The target is the chemotaxis protein CheX from Synergistales.

Target sequence: MELRETVPIAVKETLAMFNLSAQDAGEMEQGSLTSANQVNVLIGLTEGLRGNLMIGLSRSLAMTIASGMMGGMEVKEMDVMARSAIGELGNLVSASAVLKMEREETIQISPPTVAIGDRMFLMISRAPSTVIQFQVGSERLAIRFALE

Starting minibinder sequence: SKNYKVYRIYDKKDKLIAIFTVKDGDLTMLLNGDYPFKKDEEEFAEAIEKLVEKGLSEEEVANGIVKIIEEYMEGVEKEDITVTVNGKKIKIN

The predicted pose of the binder on its target:
């Protein structure tokens, strides 16, 4: 399976761990510089597959997931612990997505990089990127990736 | 590891300006819209891309990034910028 096929499966399975249901909300190709989300997790694909992957979330959804990862602790802001939890979400989704490709080579991913801002812009690669969008309740989640 | 570098660029009071990730010439940029461009965005992206392709040291790349940010973005002063690479603070000249 290709990454565009494994990503939706990985997202849905990972969010189900936190009692969240992701619904497909569209797929598109995007140019070099686009609007990002409020909470963004960057993952490099460094061995076995080359490229970049980003998970973009609303601030509210990120806090809900972080709470779930921290045993239900209330999360009022994206502090250091919440950012670490969302970084681990990035690891879980990315690792699941690449594992489901069933490549002979082990695919290595980078440590996650979390970036938060109200109005963020992204360029993942100078090549077009794939964007897969999901509806999670009233919130949105996007996966963006570009392979070399 | 040594081939994957994350440049975090902060203004005063740890406000994020940008993040650049670099691996073997692959560049990803996350830019804070609170720092609008005063010059062409595509020229900015090209300048950063060319800089990171030169095989320069982390310190040279960080200083080059700061120079380009100061030239292309509104409201940014070199003296207020802090750069880290993979969490390590880099001297800006």
């Amino acid at each position: 399976m290709e990454l565009r096929e494994t990503v939706p499966i990985a997202v849905k399975e990972t969010l189900a761990m936190f009692n969240l249901s992701a619904q497909d909300a569209g797929e598109m190709e995007q140019g070099s510089l686009t609007s990002a989300n409020q909470v963004n997790v960057l993952i490099g694909l460094t061995e076995g597959l080359r490229g970049n992957l980003m998970i973009g979330l609303s601030r509210s959804l990120a806090m809900t997931i972080a709470s779930g990862m921290m045993g239900g602790m209330e999360v009022k802001e994206m502090d250091v612990m919440a950012r670490s939890a969302i970084g681990e979400l990035g690891n879980l989704v990315s690792a699941s997505a690449v594992l489901k490709m069933e490549r002979e080579e082990t695919i290595q991913i980078s440590p996650p990089t979390v970036a938060i801002g109200d109005r963020m812009f992204l360029m993942i690669s100078r090549a077009p990127s794939t964007v897969i969008q999901f509806q999670v309740g009233s919130e949105r989640l996007a996966i963006r990736f570009a392979l070399e | 590891s040594k081939n994957y570098k994350v440049y975090r660029i902060y203004d005063k009071k740890d406000k994020l300006i940008a993040i650049f990730t670099v691996k073997d010439g692959d560049l990803t940029m996350l830019l804070n819209g609170d720092y609008p461009f005063k010059k062409d965005e595509e020229e900015f992206a090209e300048a950063i891309e060319k800089l990171v392709e030169k095989g320069l040291s982390e310190e040279e790349v960080a200083n080059g990034i700061v120079k380009i940010i100061e030239e292309y973005m509104e409201g940014v002063e070199k003296e207020d910028i802090t750069v880290t690479v993979n969490g390590k603070k880099i001297k800006i000249n």

All structures and effects on binding described here come from computational prediction, not from laboratory measurement.

### Variant 1

Problem: The starting binder is the first template, the design to beat. What does the swap Met29→Leu do in its third strand?

Solution: It is computed to be unfavorable, so Met29 stays. Both residues touch target Met123 and share a backbone hydrogen bond with it, while binder Thr28 loses contact with target Ile124. Branched leucine may fit less well than flexible methionine, but the contacts explain little.

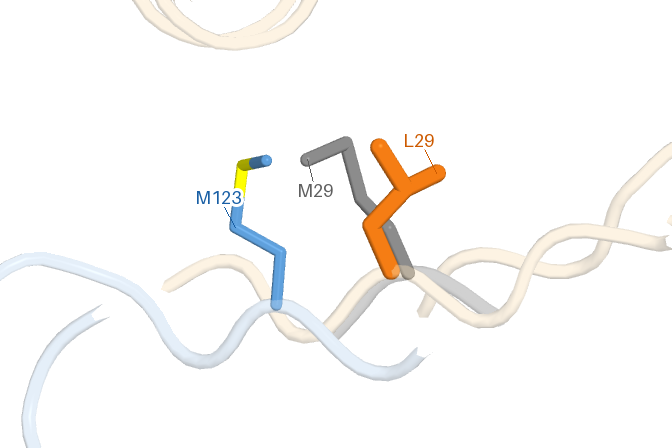
Met29→Leu beside target Met123, with the old side chain gray, the new one orange and target residues blue. Throughout, dashed lines are the polar contacts of just the one model drawn; the description keeps to bonds found in a majority of the models.

### Variant 2

Problem: How does the binder fare with Asp26→Tyr and Leu30→Gln in strand 3, plus Ala45→Gly in helix 1?

Solution: The trio is predicted to destabilize the complex and is dropped. Tyr26 removes a negative charge near target Glu148 and reaches Asn52 and Ile124. However, Leu30 rested against target Asn40 and Leu122, whereas polar Gln30 only grazes this largely nonpolar patch. That loss may be responsible, though glycine can also weaken a helix.

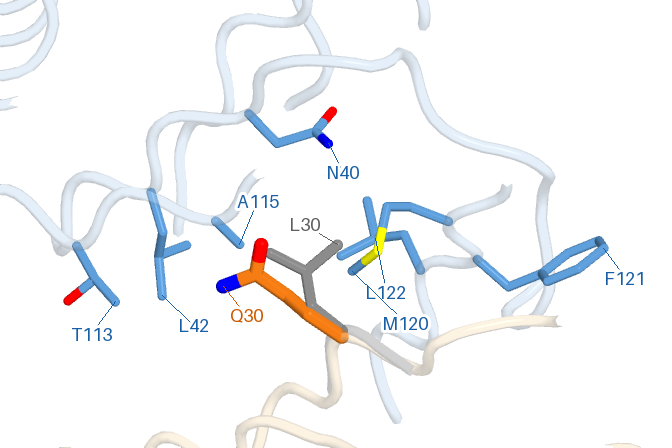
Leu30→Gln near target Asn40, Leu42, Met120 and Leu122.

### Variant 3

Problem: What follows from reversing a charge in strand 3 with Asp26→Lys?

Solution: The swap is predicted to be neutral, and the template stands. Lysine removes the like-charge pairing with target Glu148 and still touches it, but forms no salt bridge. Charge here seems to matter little.

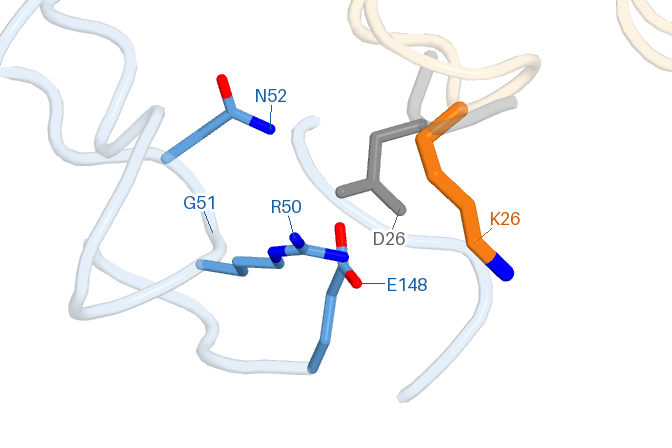
Asp26→Lys near target Arg50, Asn52 and Glu148.

### Variant 4

Problem: What is the effect of Arg8→Lys in strand 1 with Met29→Gln and Leu31→Ile in strand 3?

Solution: The computed effect is neutral, and none is kept. Lys8 loses arginine's hydrogen bond to the backbone of target Val114, while binder Asp26 gains a salt bridge with target Arg126, perhaps compensating. Positions 29 and 31 retain their backbone bonds to target Met123 and Phe121, as such strand pairing can accommodate varied side chains.

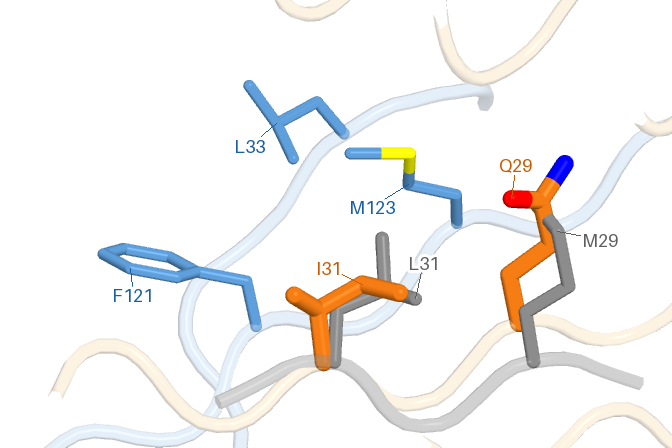
Leu31→Ile and Met29→Gln near target Leu33, Phe121 and Met123.

### Variant 5

Problem: What happens with Gly33→Glu, in the loop after strand 3?

Solution: This swap is predicted to be deleterious, so glycine remains. Glu33 forms a salt bridge with target Arg119 and lies against it and Phe121, but keeps only one of glycine's two backbone hydrogen bonds to Arg119. The cost of drawing a charge out of water beside an aromatic ring may outweigh the salt bridge.

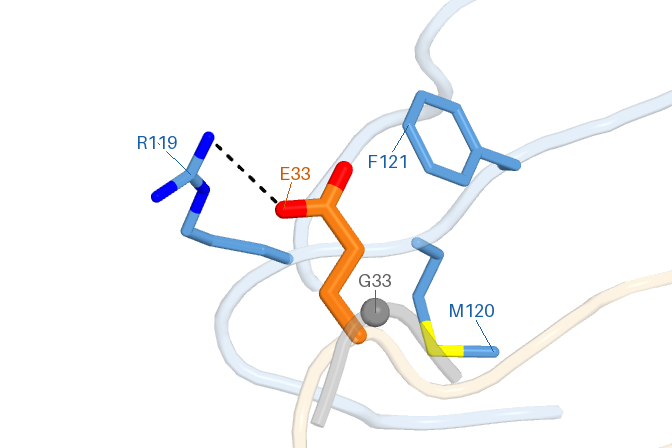
Gly33→Glu with target Arg119, Met120 and Phe121.

### Variant 6

Problem: How do Lys23→Gln in strand 2 and Phe44→Leu in helix 1 affect the design?

Solution: They are predicted to stabilize the complex greatly, and this variant becomes the template. Lys23 hydrogen-bonded to the backbone of target Thr46 but placed a positive charge near Arg50. Uncharged Gln23 bonds to the backbone of target Leu45 and nestles against Thr46 and Arg50. Relief of repulsion is a plausible cause. Position 44 has no lasting target contact with either side chain, but an indirect contribution cannot be excluded.

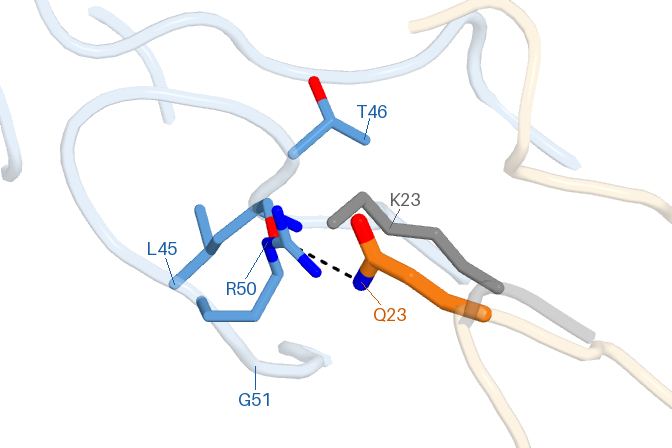
Lys23→Gln among target Leu45, Thr46, Arg50 and Gly51.

### Variant 7

Problem: Does Val61→Thr in helix 2 make a difference?

Solution: It is predicted to be neutral and is not adopted. The two side chains are similar in shape, and neither maintains contact with the target.

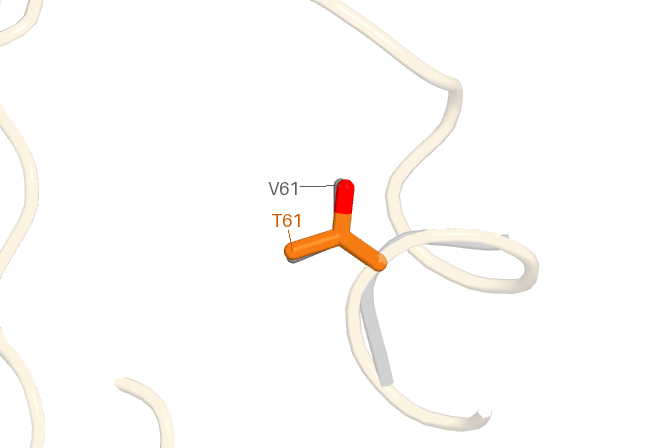
Val61→Thr, with no target residue close enough to draw.

### Variant 8

Problem: What comes of Ser1→His at the N-terminus, Leu16→Met in strand 2 and Leu30→Tyr in strand 3?

Solution: The set is computed to be unfavorable, leaving the template unchanged. His1 loses the hydrogen bond that serine's backbone made to target Thr46, and Met16 shifts from target Ala115 to Met120. Tyr30 keeps leucine's partners, target Met120 and Leu122, and adds Asn40, Leu42 and Ala115, but binder Thr28 loses its hydrogen bond to target Asn52. Broader contact need not mean a better fit, though no single swap can be blamed.

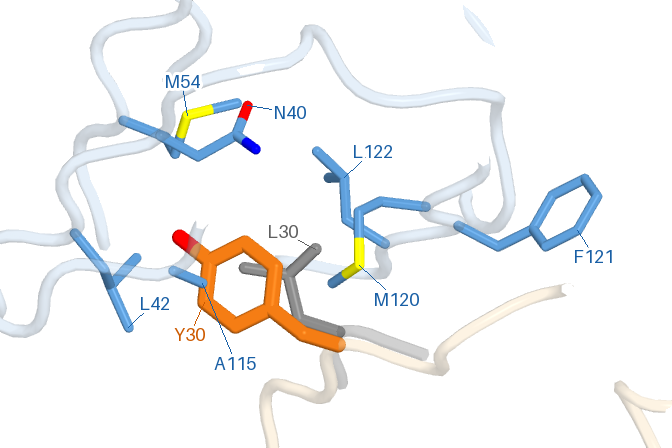
Leu30→Tyr near target Asn40, Leu42, Ala115, Met120 and Leu122.

### Variant 9

Problem: Back in the loop after strand 3, what does Gly33→Leu do?

Solution: It is predicted to be beneficial and joins the template. Like glutamate earlier, leucine keeps one backbone hydrogen bond to target Arg119 and rests against Arg119 and Phe121. Binder Leu31 and Glu41 also gain contact with that ring. The contrast with glutamate suggests that this site prefers nonpolar cover to a charge.

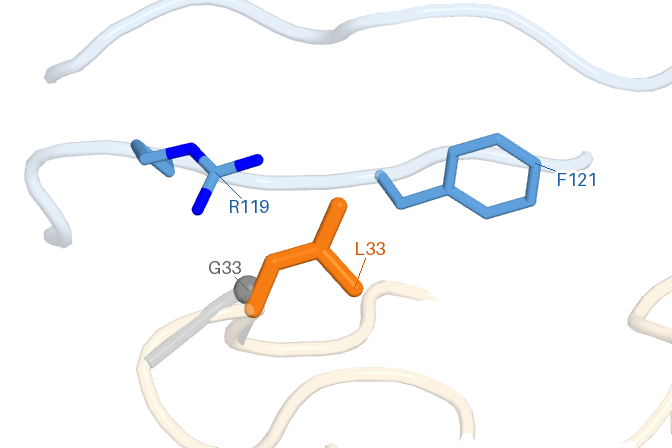
Gly33→Leu beside target Arg119 and Phe121.

### Variant 10

Problem: What results from Glu41→Val and Glu46→Lys, both in helix 1?

Solution: The pair is computed to be neutral and is set aside. Val41 touches target Phe121 just as glutamate did. Glu46 only brushed target Arg126, so little is apparently lost when Lys46 makes no lasting contact.

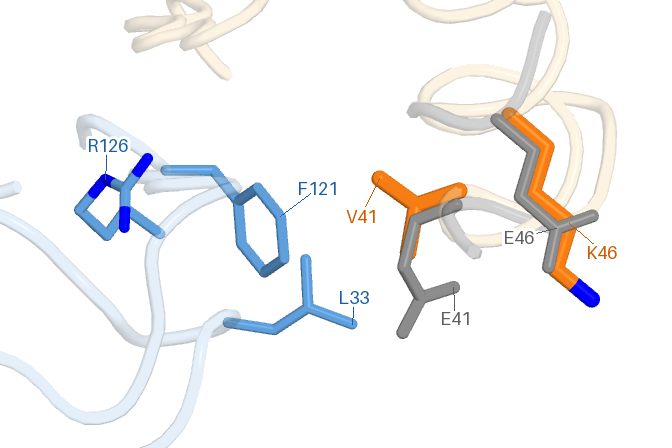
Glu41→Val and Glu46→Lys with target Leu33, Phe121 and Arg126.

### Variant 11

Problem: How does the template respond to Gln23→Tyr in strand 2 with Leu30→His and Leu31→Met in strand 3?

Solution: Predicted binding is essentially unchanged, so the template stays. Tyr23 trades glutamine's hydrogen bonds to target Leu45 and Arg50 for bonds to Thr46 and Glu47. His30 keeps target Met54 but exchanges Asn40, Met120 and Leu122 for Leu42 and Ala115. Met31 retains the backbone bond to target Phe121 without leucine's packing. Gains and losses may cancel.

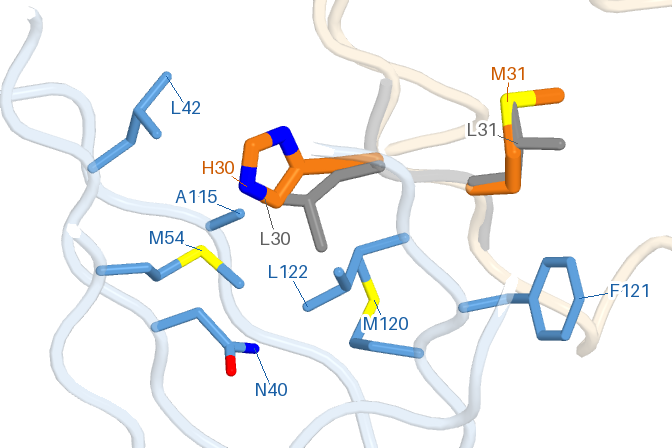
Leu30→His and Leu31→Met near target Leu42, Met54, Ala115 and Phe121.

### Variant 12

Problem: What do Tyr4→Phe near the N-terminus, Leu30→Glu in strand 3 and Glu49→Lys in helix 1 do together?

Solution: They are predicted to destabilize the complex severely and are discarded. Glu30 gives up leucine's packing against target Asn40, Met54, Met120 and Leu122, probably because a charge suits this greasy patch poorly. Lys49 forfeits glutamate's salt bridge with target Arg126, although binder Asp26 picks one up. Phe4 loses touch with target Thr46. Their separate costs are unresolved here.

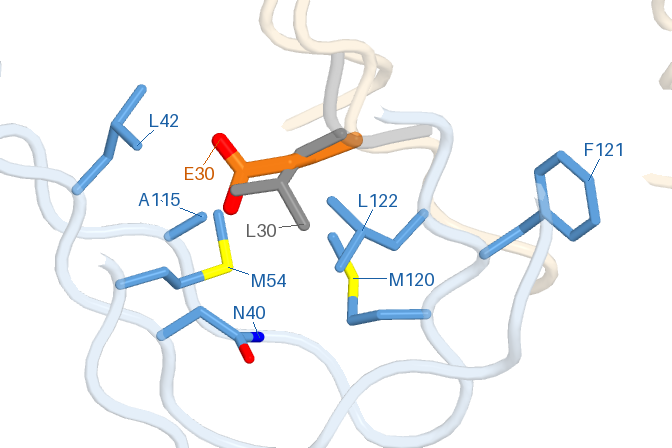
Leu30→Glu near target Asn40, Met54, Met120 and Leu122.

### Variant 13

Problem: What is the outcome of Asn32→Asp in strand 3 and Glu70→Asp in helix 2?

Solution: The pair is predicted to be deleterious and is not kept. Asp32 touches target Met120 as asparagine did, while position 70 stays off the interface. Binder Ile19 and Phe37 lose contact with target Ala115 and Phe121, respectively. A new charge beside methionine may be costly, or aspartate may weaken the helix.

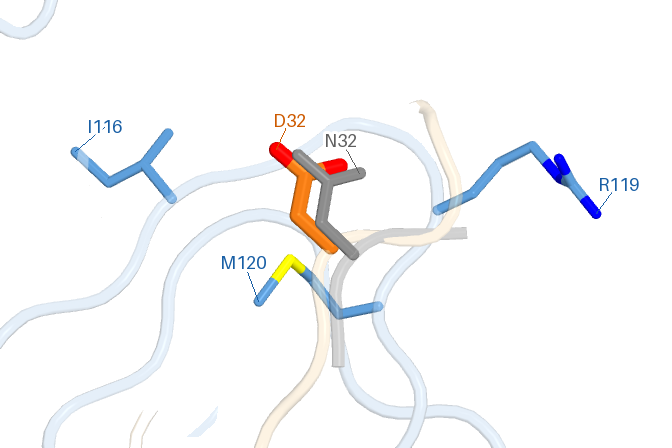
Asn32→Asp near target Ile116, Arg119 and Met120.

### Variant 14

Problem: What does Tyr4→Phe do on its own in the N-terminal loop?

Solution: Alone it is computed to be neutral, and tyrosine is retained. Both rings lie against target Gly44, Thr46 and Ser110, so the hydroxyl seems dispensable in this template. That points to the swaps at 30 and 49 as the likelier trouble in variant 12.

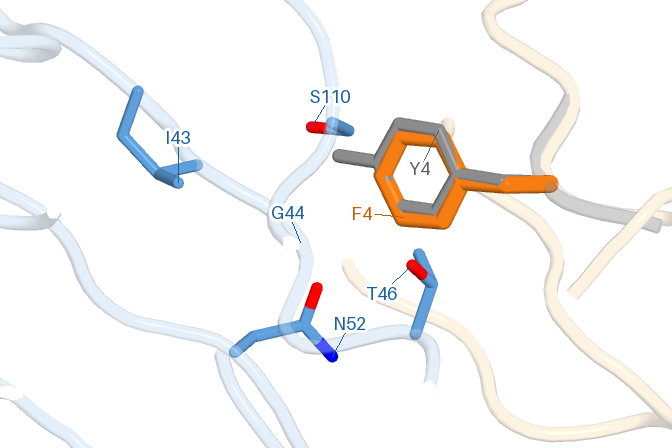
Tyr4→Phe near target Gly44, Thr46, Asn52 and Ser110.

### Variant 15

Problem: How does Thr21→Ala in strand 2 fare alongside Asp26→Glu and Leu31→Ile in strand 3?

Solution: The combination is computed to be favorable and becomes the template. Smaller Ala21 largely withdraws from target Leu42. Glu26 exchanges aspartate's hydrogen bond to target Asn52 for contact with Glu148, and Ile31 preserves both the backbone bond and the packing with target Phe121. Binder Tyr4 now hydrogen-bonds to target Asn52, and binder Val6 reaches target Thr113. The sheet may settle better, but no one swap can take the credit.

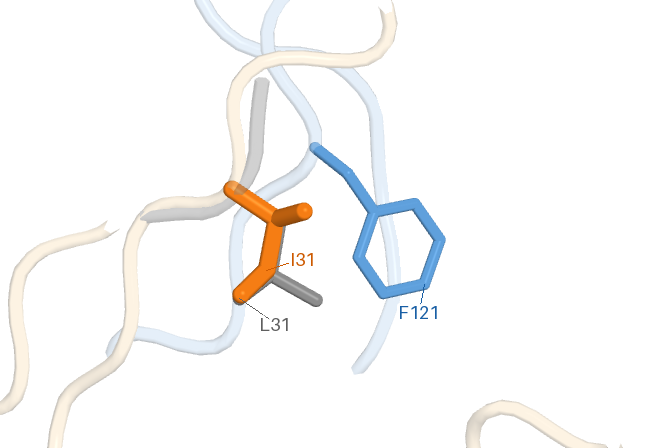
Leu31→Ile beside target Phe121.

### Variant 16

Problem: What happens with Gln23→Ser in strand 2, plus Leu33→Trp and Phe37→Trp in the loop after strand 3?

Solution: The set is predicted to be strongly deleterious, and the template stands. Short Ser23 loses glutamine's hydrogen bond to the backbone of target Leu45. Trp33 keeps contact with target Arg119 and Phe121 and even adds a backbone bond, but Trp37 loses phenylalanine's contact with Phe121. Two bulky rings may crowd the loop, though the loss at 23 could matter as much.

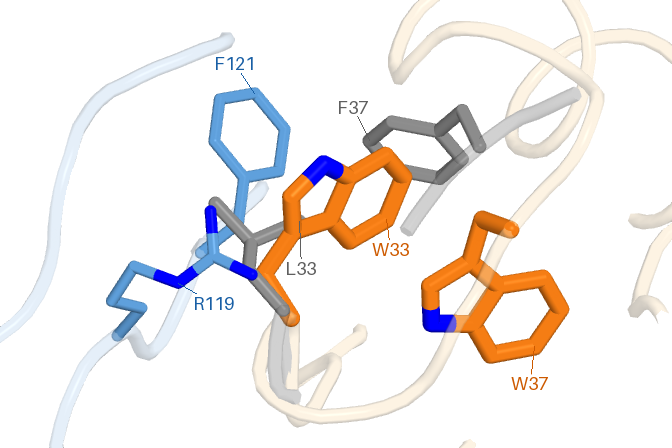
Leu33→Trp and Phe37→Trp with target Arg119 and Phe121.

### The resulting design

Variant 15 is the best overall, with predicted binding far better than the start and a confidently modelled interface. It carries Thr21→Ala, Lys23→Gln, Asp26→Glu, Leu31→Ile, Gly33→Leu and Phe44→Leu.

Final sequence: SKNYKVYRIYDKKDKLIAIFAVQDGELTMLINLDYPFKKDEEELAEAIEKLVEKGLSEEEVANGIVKIIEEYMEGVEKEDITVTVNGKKIKIN

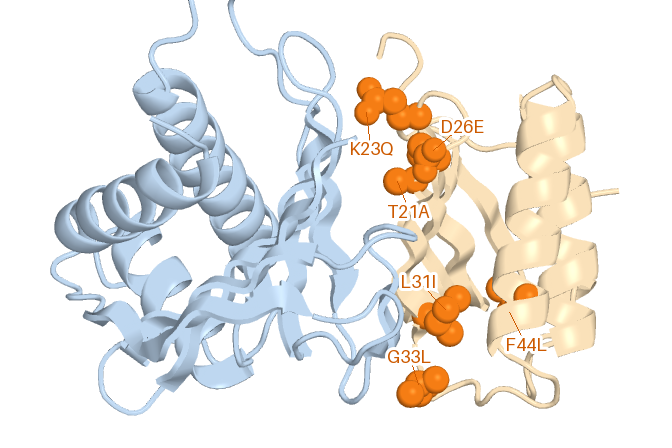
The final complex, with the target pale blue, the binder pale orange and side chains that differ from the start as orange spheres.

### What CheX wants from a binder

The predictions favor a binder strand that pairs with the target's, with positions 29, 31 and 33 making backbone hydrogen bonds to target Met123, Phe121 and Arg119. Around this they favor nonpolar side chains: Met29 against target Met123, Leu30 against Met54, Met120 and Leu122, and Ile31, Leu33 and Phe37 around Phe121.

At the edges, the favored design has an aromatic ring at 4 over target Gly44 and Thr46, Glu49 paired with target Arg126, and an uncharged residue at 23 long enough to hydrogen-bond to the target backbone near Arg50. Position 26 appears tolerant of either charge.

The single swaps to avoid, by these predictions, are leucine at 29 and glutamate at 33. Combined swaps also caution, less certainly, against negative charge at 30 or 32, glutamine or tyrosine at 30, lysine at 49, serine at 23 and paired tryptophans at 33 and 37.